Nanobody variants against a bacterial transposase

A tyrosine on a beta strand of the target, a bacterial transposase, was the landmark of this site: the starting nanobody's CDR3 loop met both its backbone and its ring. All structures and binding effects here were computed, and none was tested by experiment.

Target sequence: MIGPSGNVRVYLACGVTDMRRGIDGLSALVETVVKEAPGSGAIFGFRGKRADRIKLLWWDGQGFCLFYKILERGYFPWPTAKEGVAHLTQAQLSMLVEGIDWRRPAWTSAPARTG

Starting nanobody, numbered sequentially along the chain: EVQLVESGGGLVQPGGSLRLSCAASGRTLSRSIMAWYRQAPGKGRELVAGISSGGSTKYADSVKGRFTISRDNAKNTLYLQMNSLRPEDTAVYYCAASVARVFGGNPFFEEVFEYWGQGTLVTVSS

In silico complex, binder last:
């Protein structure tokens, strides 16, 4: 698993992202869609129309990092919402990057406590 | 705002050699990945060679053993040494770069690169 360690926040942009966007374009989506600072150190995930590929963007203190993976088989499970943001735990991120369905019901948001 | 300018293309006989250069400006790319792509007439653009921020390289099977990618971080310049050229190497060659440090198994997909040069034509014919 790559990316920052510890209590890093993980956000997925719901819906379809134009995956031809470069770092500047994805950073703009972080600001406009996720409503977060691209340089915050959080991990921001994007998936396009083709579900077999994913981009994760984060700032490591010295520059932007990009994780780009294309699955030979399978797809990256994504939030069903057409817009907005989904928050993932580190465990969910680990499942996501391996193409495992992280969306199954979980107790990570204690019922009604965190939403 | 990174600009990439290729040079070194031209007409060469089969079996000949050329060295392509790609001068980058606007931003230092020493932490970045860079690559050469080519597009033959009527064909899609394909990866020729890539070089990671750590110096690891990847080559298309069709050019392995004949082409060498390298870069000079002090000059912010990417190179492609092309030896034993064949008519099928005829194409416009493009330099590509990302400003990010890129991770993943094969980081040299087109969607990784946000900056592209104008291209330099290489023609291999007698």
């Amino acid at each position: 698993m790559i990316g920052p360690s510890g209590n890093v926040r993980v956000y997925l942009a719901c819906g379809v992202t134009d995956m031809r966007r470069g770092i500047d374009g994805l950073s703009a989506l972080v600001e406009t869609v996720v409503k977060e600072a691209p340089g915050s150190g959080a991990i921001f995930g994007f998936r396009g129309k083709r579900a077999d590929r994913i981009k994760l963007l984060w700032w490591d203190g010295q520059g932007f990092c990009l994780f780009y993976k294309i699955l030979e088989r399978g797809y990256f499970p994504w939030p069903t919402a057409k817009e907005g943001v989904a928050h993932l735990t580190q465990a969910q991120l680990s499942m996501l990057v391996e193409g495992i369905d992280w969306r199954r019901p979980a107790w990570t948001s204690a019922p009604a406590r965190t939403g | 705002e990174v600009q990439l300018v290729e040079s070194g293309g031209g007409l060469v006989q089969p079996g000949g050699s050329l060295r392509l250069s790609c001068a980058a400006s606007g931003r230092t790319l020493s932490r970045s990945i860079m690559a050469w792509y080519r597009q033959a007439p009527g064909k899609g653009r394909e990866l020729v060679a890539g070089i990671s921020s750590g110096g690891s390289t990847k080559y298309a099977d069709s050019v392995k053993g004949r082409f060498t990618i390298s870069r000079d971080n002090a000059k912010n310049t990417l190179y492609l040494q092309m030896n034993s050229l064949r008519p099928e190497d005829t194409a416009v060659y493009y330099c590509a770069a990302s400003v990010a440090r890129v991770f993943g198994g094969n980081p040299f997909f087109e969607e990784v690169f946000e900056y592209w040069g104008q291209g330099t034509l290489v023609t291999v014919s007698s």

That tyrosine was target Tyr68. Binder residues 101 to 103 lay beside its strand, forming backbone hydrogen bonds with target Phe64, Leu66 and Tyr68. Other CDR3 residues covered the target's helical Ile23, while Arg31 in CDR1 paired with target Asp60. Each design was built on the current lead, initially this nanobody.

The R101F+E111L+E114F change was predicted to hurt binding severely. In the starting binder, Arg101 had paired with the target strand, Glu111 had formed a salt bridge with target Arg53, and Glu114 had hydrogen-bonded to the backbone of target Ile23. With all three made hydrophobic, the nanobody could not be placed reliably. Lost polar contacts were a plausible cause, but no single mutation could be blamed.

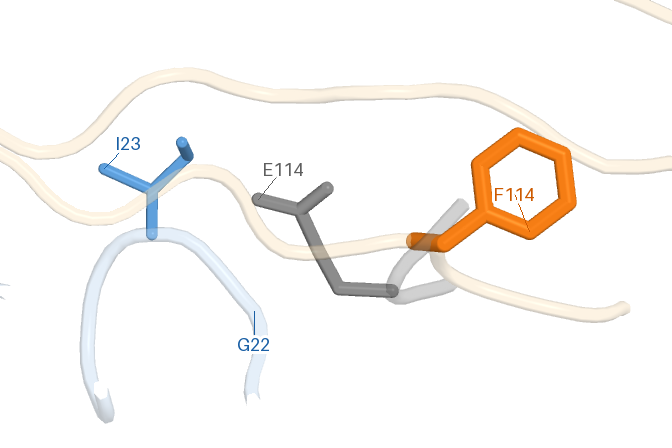
E114F overlaid on the earlier pose near target Gly22 and Ile23, with the old side chain gray, the new one orange and target residues blue. Here and below, any dashes link polar atoms that lie close in one sampled model; the text goes by what most predictions agree on, which may be fewer bonds.

Under the A100I variant, interaction with the target was expected to be strongly disfavoured. Binder Ala100 had rested against target Ile23 and Phe64, and the isoleucine version yielded no dependable complex. Although those neighbours were hydrophobic, the space between them probably could not take a larger, branched side chain.

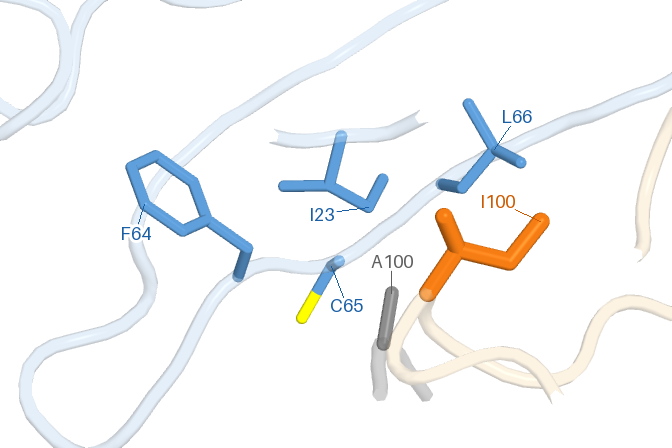
A100I overlaid on the earlier pose, with target Ile23, Phe64, Cys65 and Leu66.

If tested, G105D was expected to come out ahead of the current lead. Gly105 in CDR3 had made no lasting contact, whereas the aspartate grazed target Tyr68 and Lys69. A negative charge near that lysine may have helped, though the contact was light. This design became the lead.

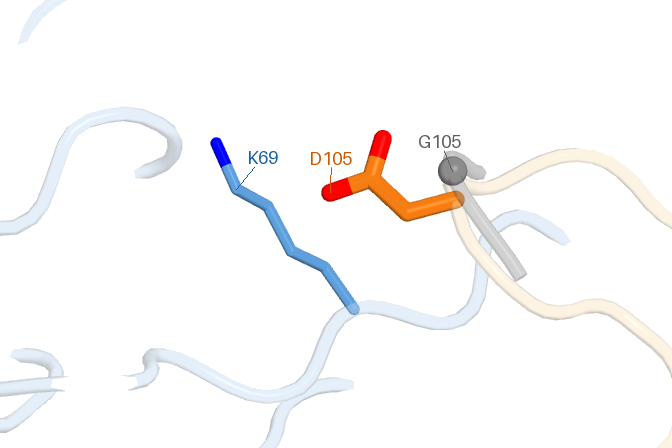
G105D beside target Lys69.

For R27L+Y115F, the modelled strength of binding shrank sharply. Binder Arg27 in CDR1 had brushed target Asp24, and Tyr115 in CDR3 had hydrogen-bonded to it. The mutations removed a positive charge and a hydroxyl near that acid, and no convincing bound arrangement emerged. Either loss could have mattered.

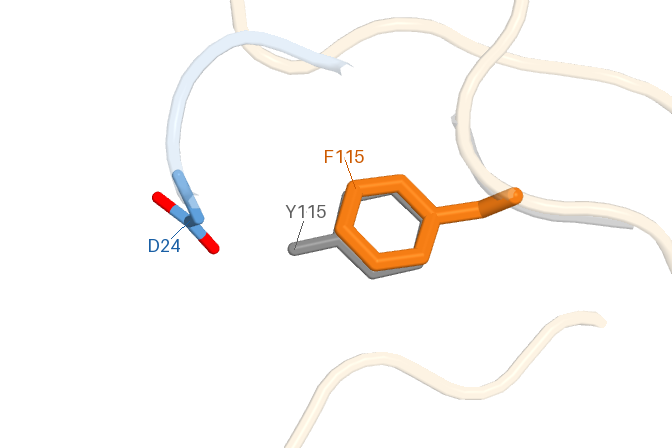
Y115F overlaid on the earlier pose near target Asp24.

Predicted affinity for V99A+F109Q was improved. Binder Ala99 still lay against target Ile23, as the valine had, and Gln109 kept the phenylalanine's contacts with target Tyr68 and Ile70. Nearby, binder Asn106 gained a hydrogen bond to the backbone of Ile70. The smaller side chains may have let the loop settle differently, though their contributions were not separated. Both were carried forward.

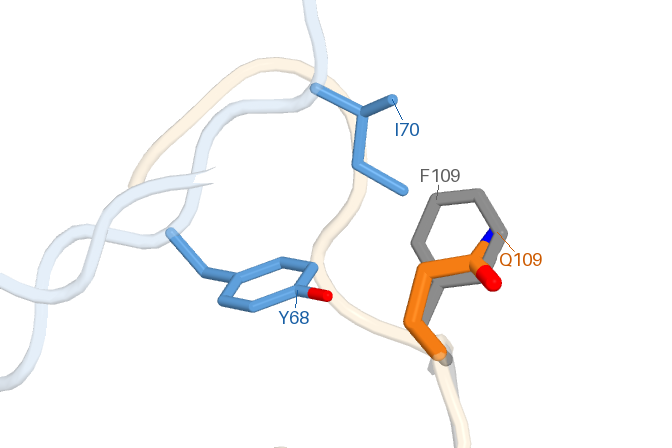
F109Q against target Tyr68 and Ile70.

With Q109L+Y115F, computed binding went down. Binder Leu109 touched target Ile70 but gave up Tyr68, while position 115 had no stable contact before or after. Binder Asn106 and Glu111 lost hydrogen bonds to target Ile70 and Lys55, respectively, and binder Val112 left target Leu66. New contacts from binder Arg31 to target Gly63 and from binder Arg101 to target Asp60 apparently did not compensate.

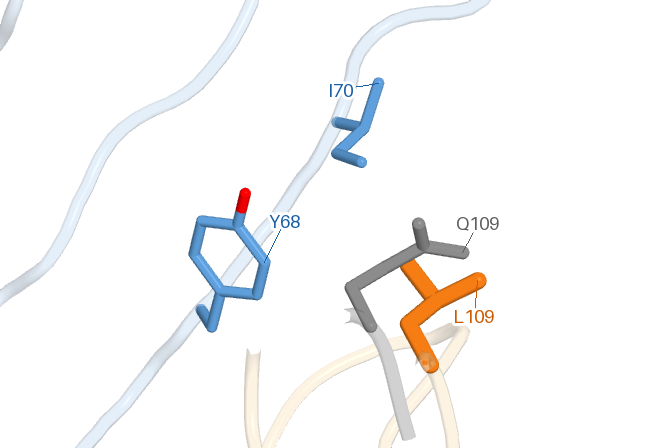
Q109L with target Tyr68 and Ile70.

The R101S+E114D change was predicted to help binding. Binder Ser101 retained the backbone bonds to target Phe64 and Leu66 and added contact with Cys65. Binder Asp114 kept the hydrogen bond to target Ile23, shedding the glutamate's packing there and its bond to the backbone of target Asp24. It also no longer sat close to that residue's negative charge, so reduced repulsion was one possible explanation. Binder Glu111 gained packing against target Lys55, while binder Asn106 lost its hydrogen bond. Both mutations entered the lead.

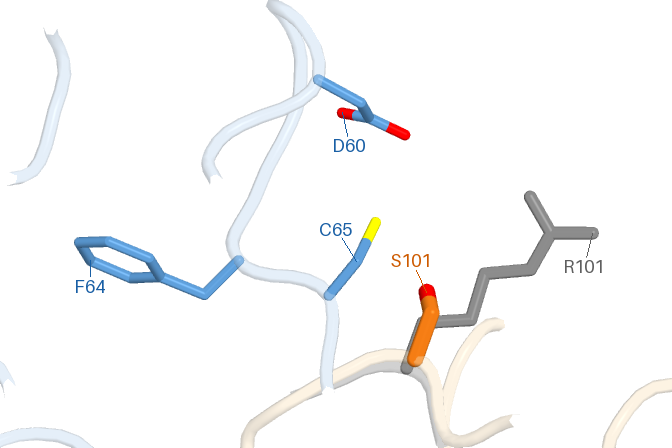
R101S near target Asp60, Phe64 and Cys65.

Under V102L+E111M, the modelled interaction was heavily disfavoured. Binder Val102 had only skimmed target Leu66, but Glu111 had nestled against target Met19, Lys55 and Tyr68, hydrogen-bonding to the latter two. The variant had no trustworthy placement. Methionine could not supply a carboxylate's polar interactions, although crowding by the leucine was also possible.

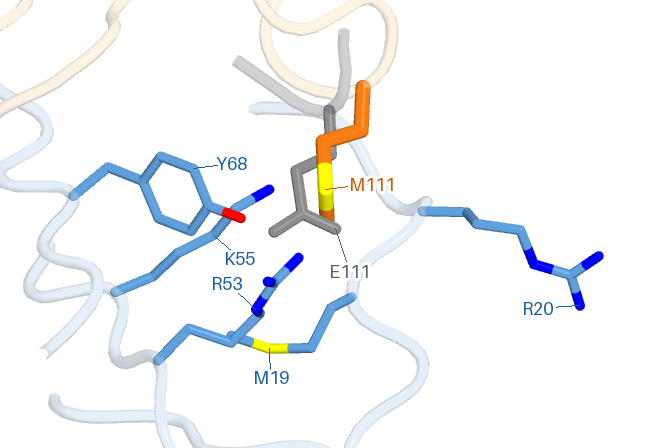
E111M among target Met19, Arg20, Arg53, Lys55 and Tyr68.

In a test, A100K+E111S was expected to fall far behind the current lead. Binder Ala100 had fitted against target Ile23, Phe64 and Cys65, an unpromising place for a long, charged lysine. Serine at 111 was probably too short to reproduce the glutamate's reach across target Met19, Lys55 and Tyr68. No reliable complex was available to distinguish these explanations.

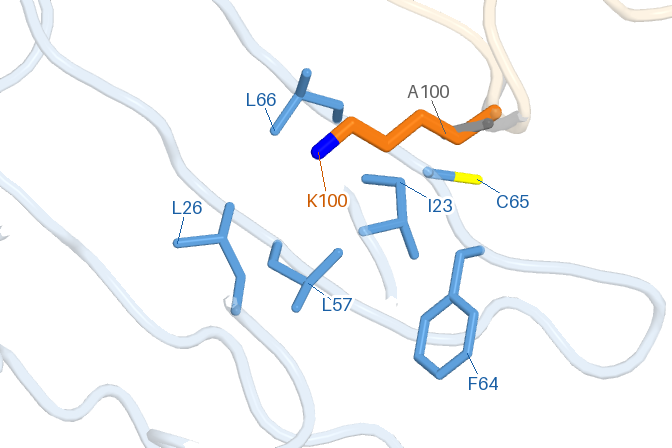
A100K overlaid on the earlier pose, with target Ile23, Leu26, Leu57, Phe64, Cys65 and Leu66.

For R31G, the predicted strength of binding shrank greatly. Binder Arg31 had formed a salt bridge with Asp60 in a target loop, and glycine made no persistent contact. Binder Glu111 also lost its packing against target Lys55. Because this mutation stood alone, it suggested that the charge pair was an important anchor outside CDR3, though glycine's flexibility may have added to the cost.

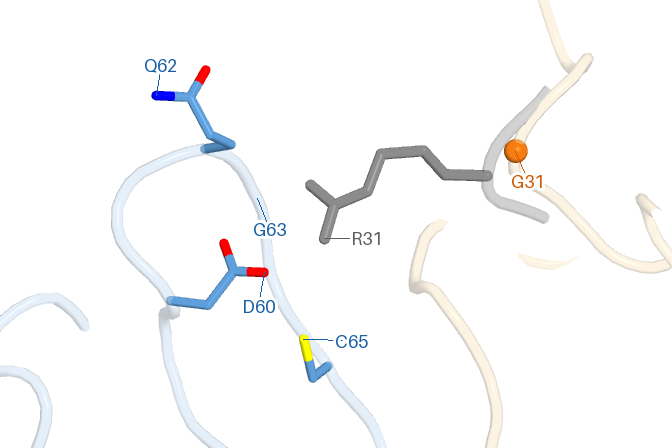
R31G near target Asp60, Gln62, Gly63 and Cys65.

Computed affinity for D105L+V112Y was badly compromised. In the current lead, binder Asp105 formed a salt bridge with target Lys69, and binder Val112 leaned on target Tyr68. Leucine removed the charge while tyrosine introduced a bulky ring, and either might explain why the variant could not be positioned with confidence.

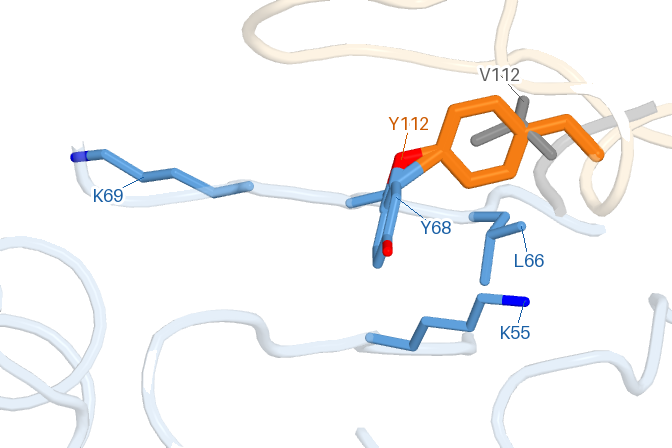
V112Y with target Lys55, Leu66, Tyr68 and Lys69.

With S101R+F103I+P107I, predicted binding went up. Binder Arg101 made the same contacts as the serine, consistent with a mainly backbone role. Binder Ile103 gave up the phenylalanine's contact with target Cys65 but stayed against Trp58 and Phe67 and kept the strand pairing. Binder Ile107 lightly met target Tyr68, where proline had made no steady contact, and binder Val102 settled onto target Leu66. A closer fit along the strand was plausible, but no one mutation could take the credit. All three were kept.

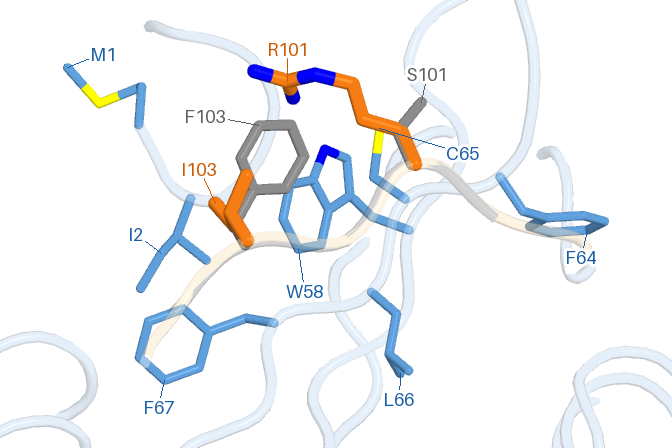
F103I and S101R with target Met1, Ile2, Trp58 and the strand from Phe64 to Phe67.

The A99D+I103L+D114P change was predicted to hurt binding. Proline at binder position 114 touched target Gly22 but lost the hydrogen bond to the Ile23 backbone. Binder Asp99 gained such a bond, where alanine had only packed. Binder Leu103 held the strand pairing and target Trp58 but lost Phe67, while binder Ala100 and Asn106 slipped off target Cys65 and Ile70, respectively. The thinner packing may have outweighed the replacement bond.

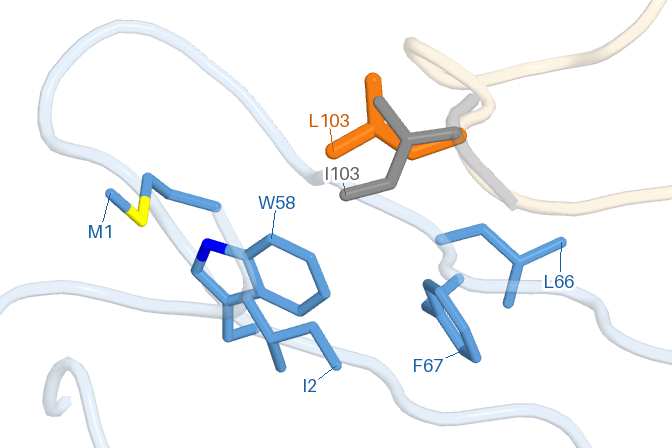
I103L with target Met1, Ile2, Trp58, Leu66 and Phe67.

Under A100L+I107M, the computed interaction was strongly disfavoured. Binder Leu100 retained target Ile23 but lost the alanine's contacts with Phe64 and Cys65, whereas Met107 grazed target Tyr68 much as isoleucine had. Binder Ala99 left target Ile23, and binder Asp105 lost its backbone bond to target Tyr68 and its contact with Lys69. Binder Asn106 picked up contacts with target Lys69 and Ile70. The pattern suggested that bulk at 100 had displaced the loop.

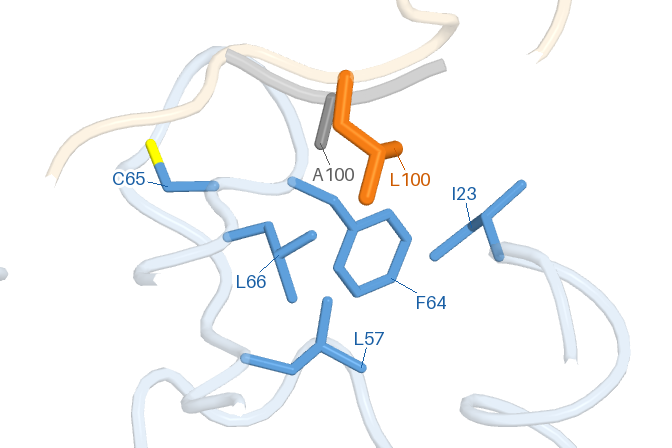
A100L among target Ile23, Leu57, Phe64, Cys65 and Leu66.

If tested, A100V+Q109P+E111D was expected to finish far behind the current lead. Binder Val100 lost target Cys65, and neighbouring Ala99 again left target Ile23. Binder Pro109 kept target Tyr68 but not Ile70, although binder Asn106 gained a bond to the Ile70 backbone. Binder Asp111 still reached target Met19 and hydrogen-bonded to Lys55, but lost Tyr68 entirely. Length as well as charge may therefore have mattered at 111, though the three effects were entangled.

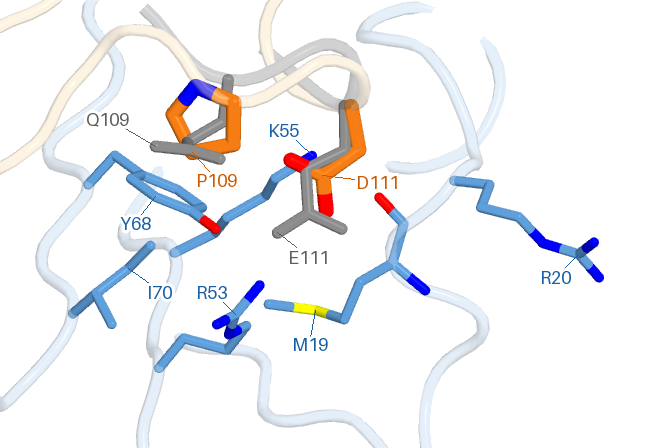
E111D and Q109P with target Met19, Arg20, Arg53, Lys55, Tyr68 and Ile70.

For D114N, the modelled strength of binding shrank. Binder Asp114 had hydrogen-bonded to the backbone of target Ile23, while the asparagine only brushed Gly22 and Ile23. Since the two side chains are similar in size, the charged carboxylate was probably the better partner for that backbone amide.

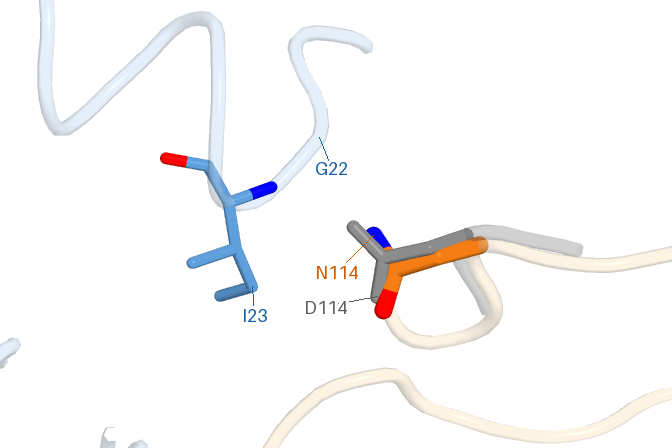
D114N beside target Gly22 and Ile23.

Predicted affinity for R31G+V112I was compromised. Glycine again removed the binder's salt bridge to target Asp60, while binder Ile112 rested on target Tyr68 as valine had. The penalty was milder than for R31G alone, but the lead had changed in between, so the difference could not be assigned to isoleucine.

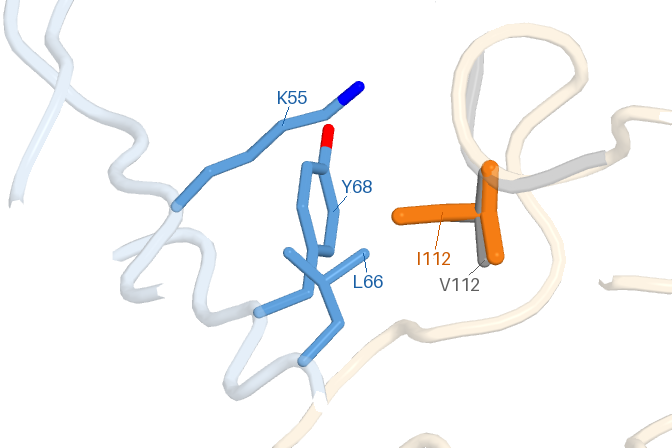
V112I with target Lys55, Leu66 and Tyr68.

The best design overall was the lead produced by S101R+F103I+P107I. It differed from the start by V99A+F103I+G105D+P107I+F109Q+E114D, had a confidently modelled interface, and was predicted to bind far better.

Its sequence: EVQLVESGGGLVQPGGSLRLSCAASGRTLSRSIMAWYRQAPGKGRELVAGISSGGSTKYADSVKGRFTISRDNAKNTLYLQMNSLRPEDTAVYYCAASAARVIGDNIFQEEVFDYWGQGTLVTVSS

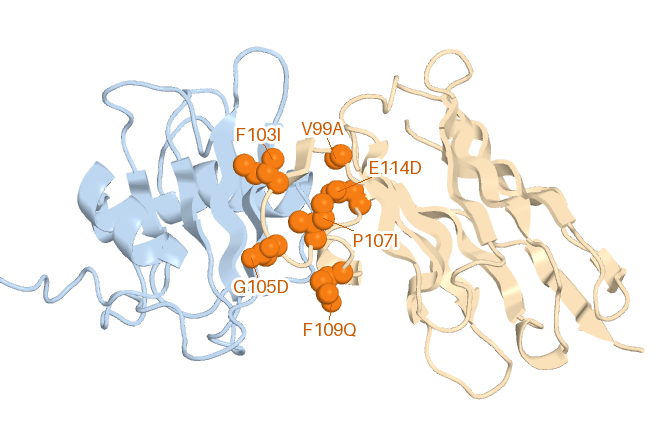
The final complex, with the target pale blue, the binder pale orange and side chains that differ from the start as orange spheres.

The predictions favoured a CDR3 that paired its backbone with target Phe64, Leu66 and Tyr68 through binder positions 101, 103 and 105. Position 101 accepted arginine or serine, while 103 suited a hydrophobic residue reaching both target Trp58 and Phe67. Alanine was preferred at 100, against target Ile23, Phe64 and Cys65. The best design also had a small Ala99, valines at 102 and 112 against the strand, and Gln109 spanning target Tyr68 and Ile70.

Around that core, the models favoured well-placed charges on the binder: Arg31 for target Asp60, Asp105 near target Lys69, Glu111 reaching target Lys55 and Tyr68, and Asp114 at the backbone of target Ile23. The clearest things to avoid, each supported by a single mutation, were enlarging Ala100, removing Arg31 and neutralising Asp114. Every design that replaced Glu111 was also predicted to bind far worse, although each carried other mutations too.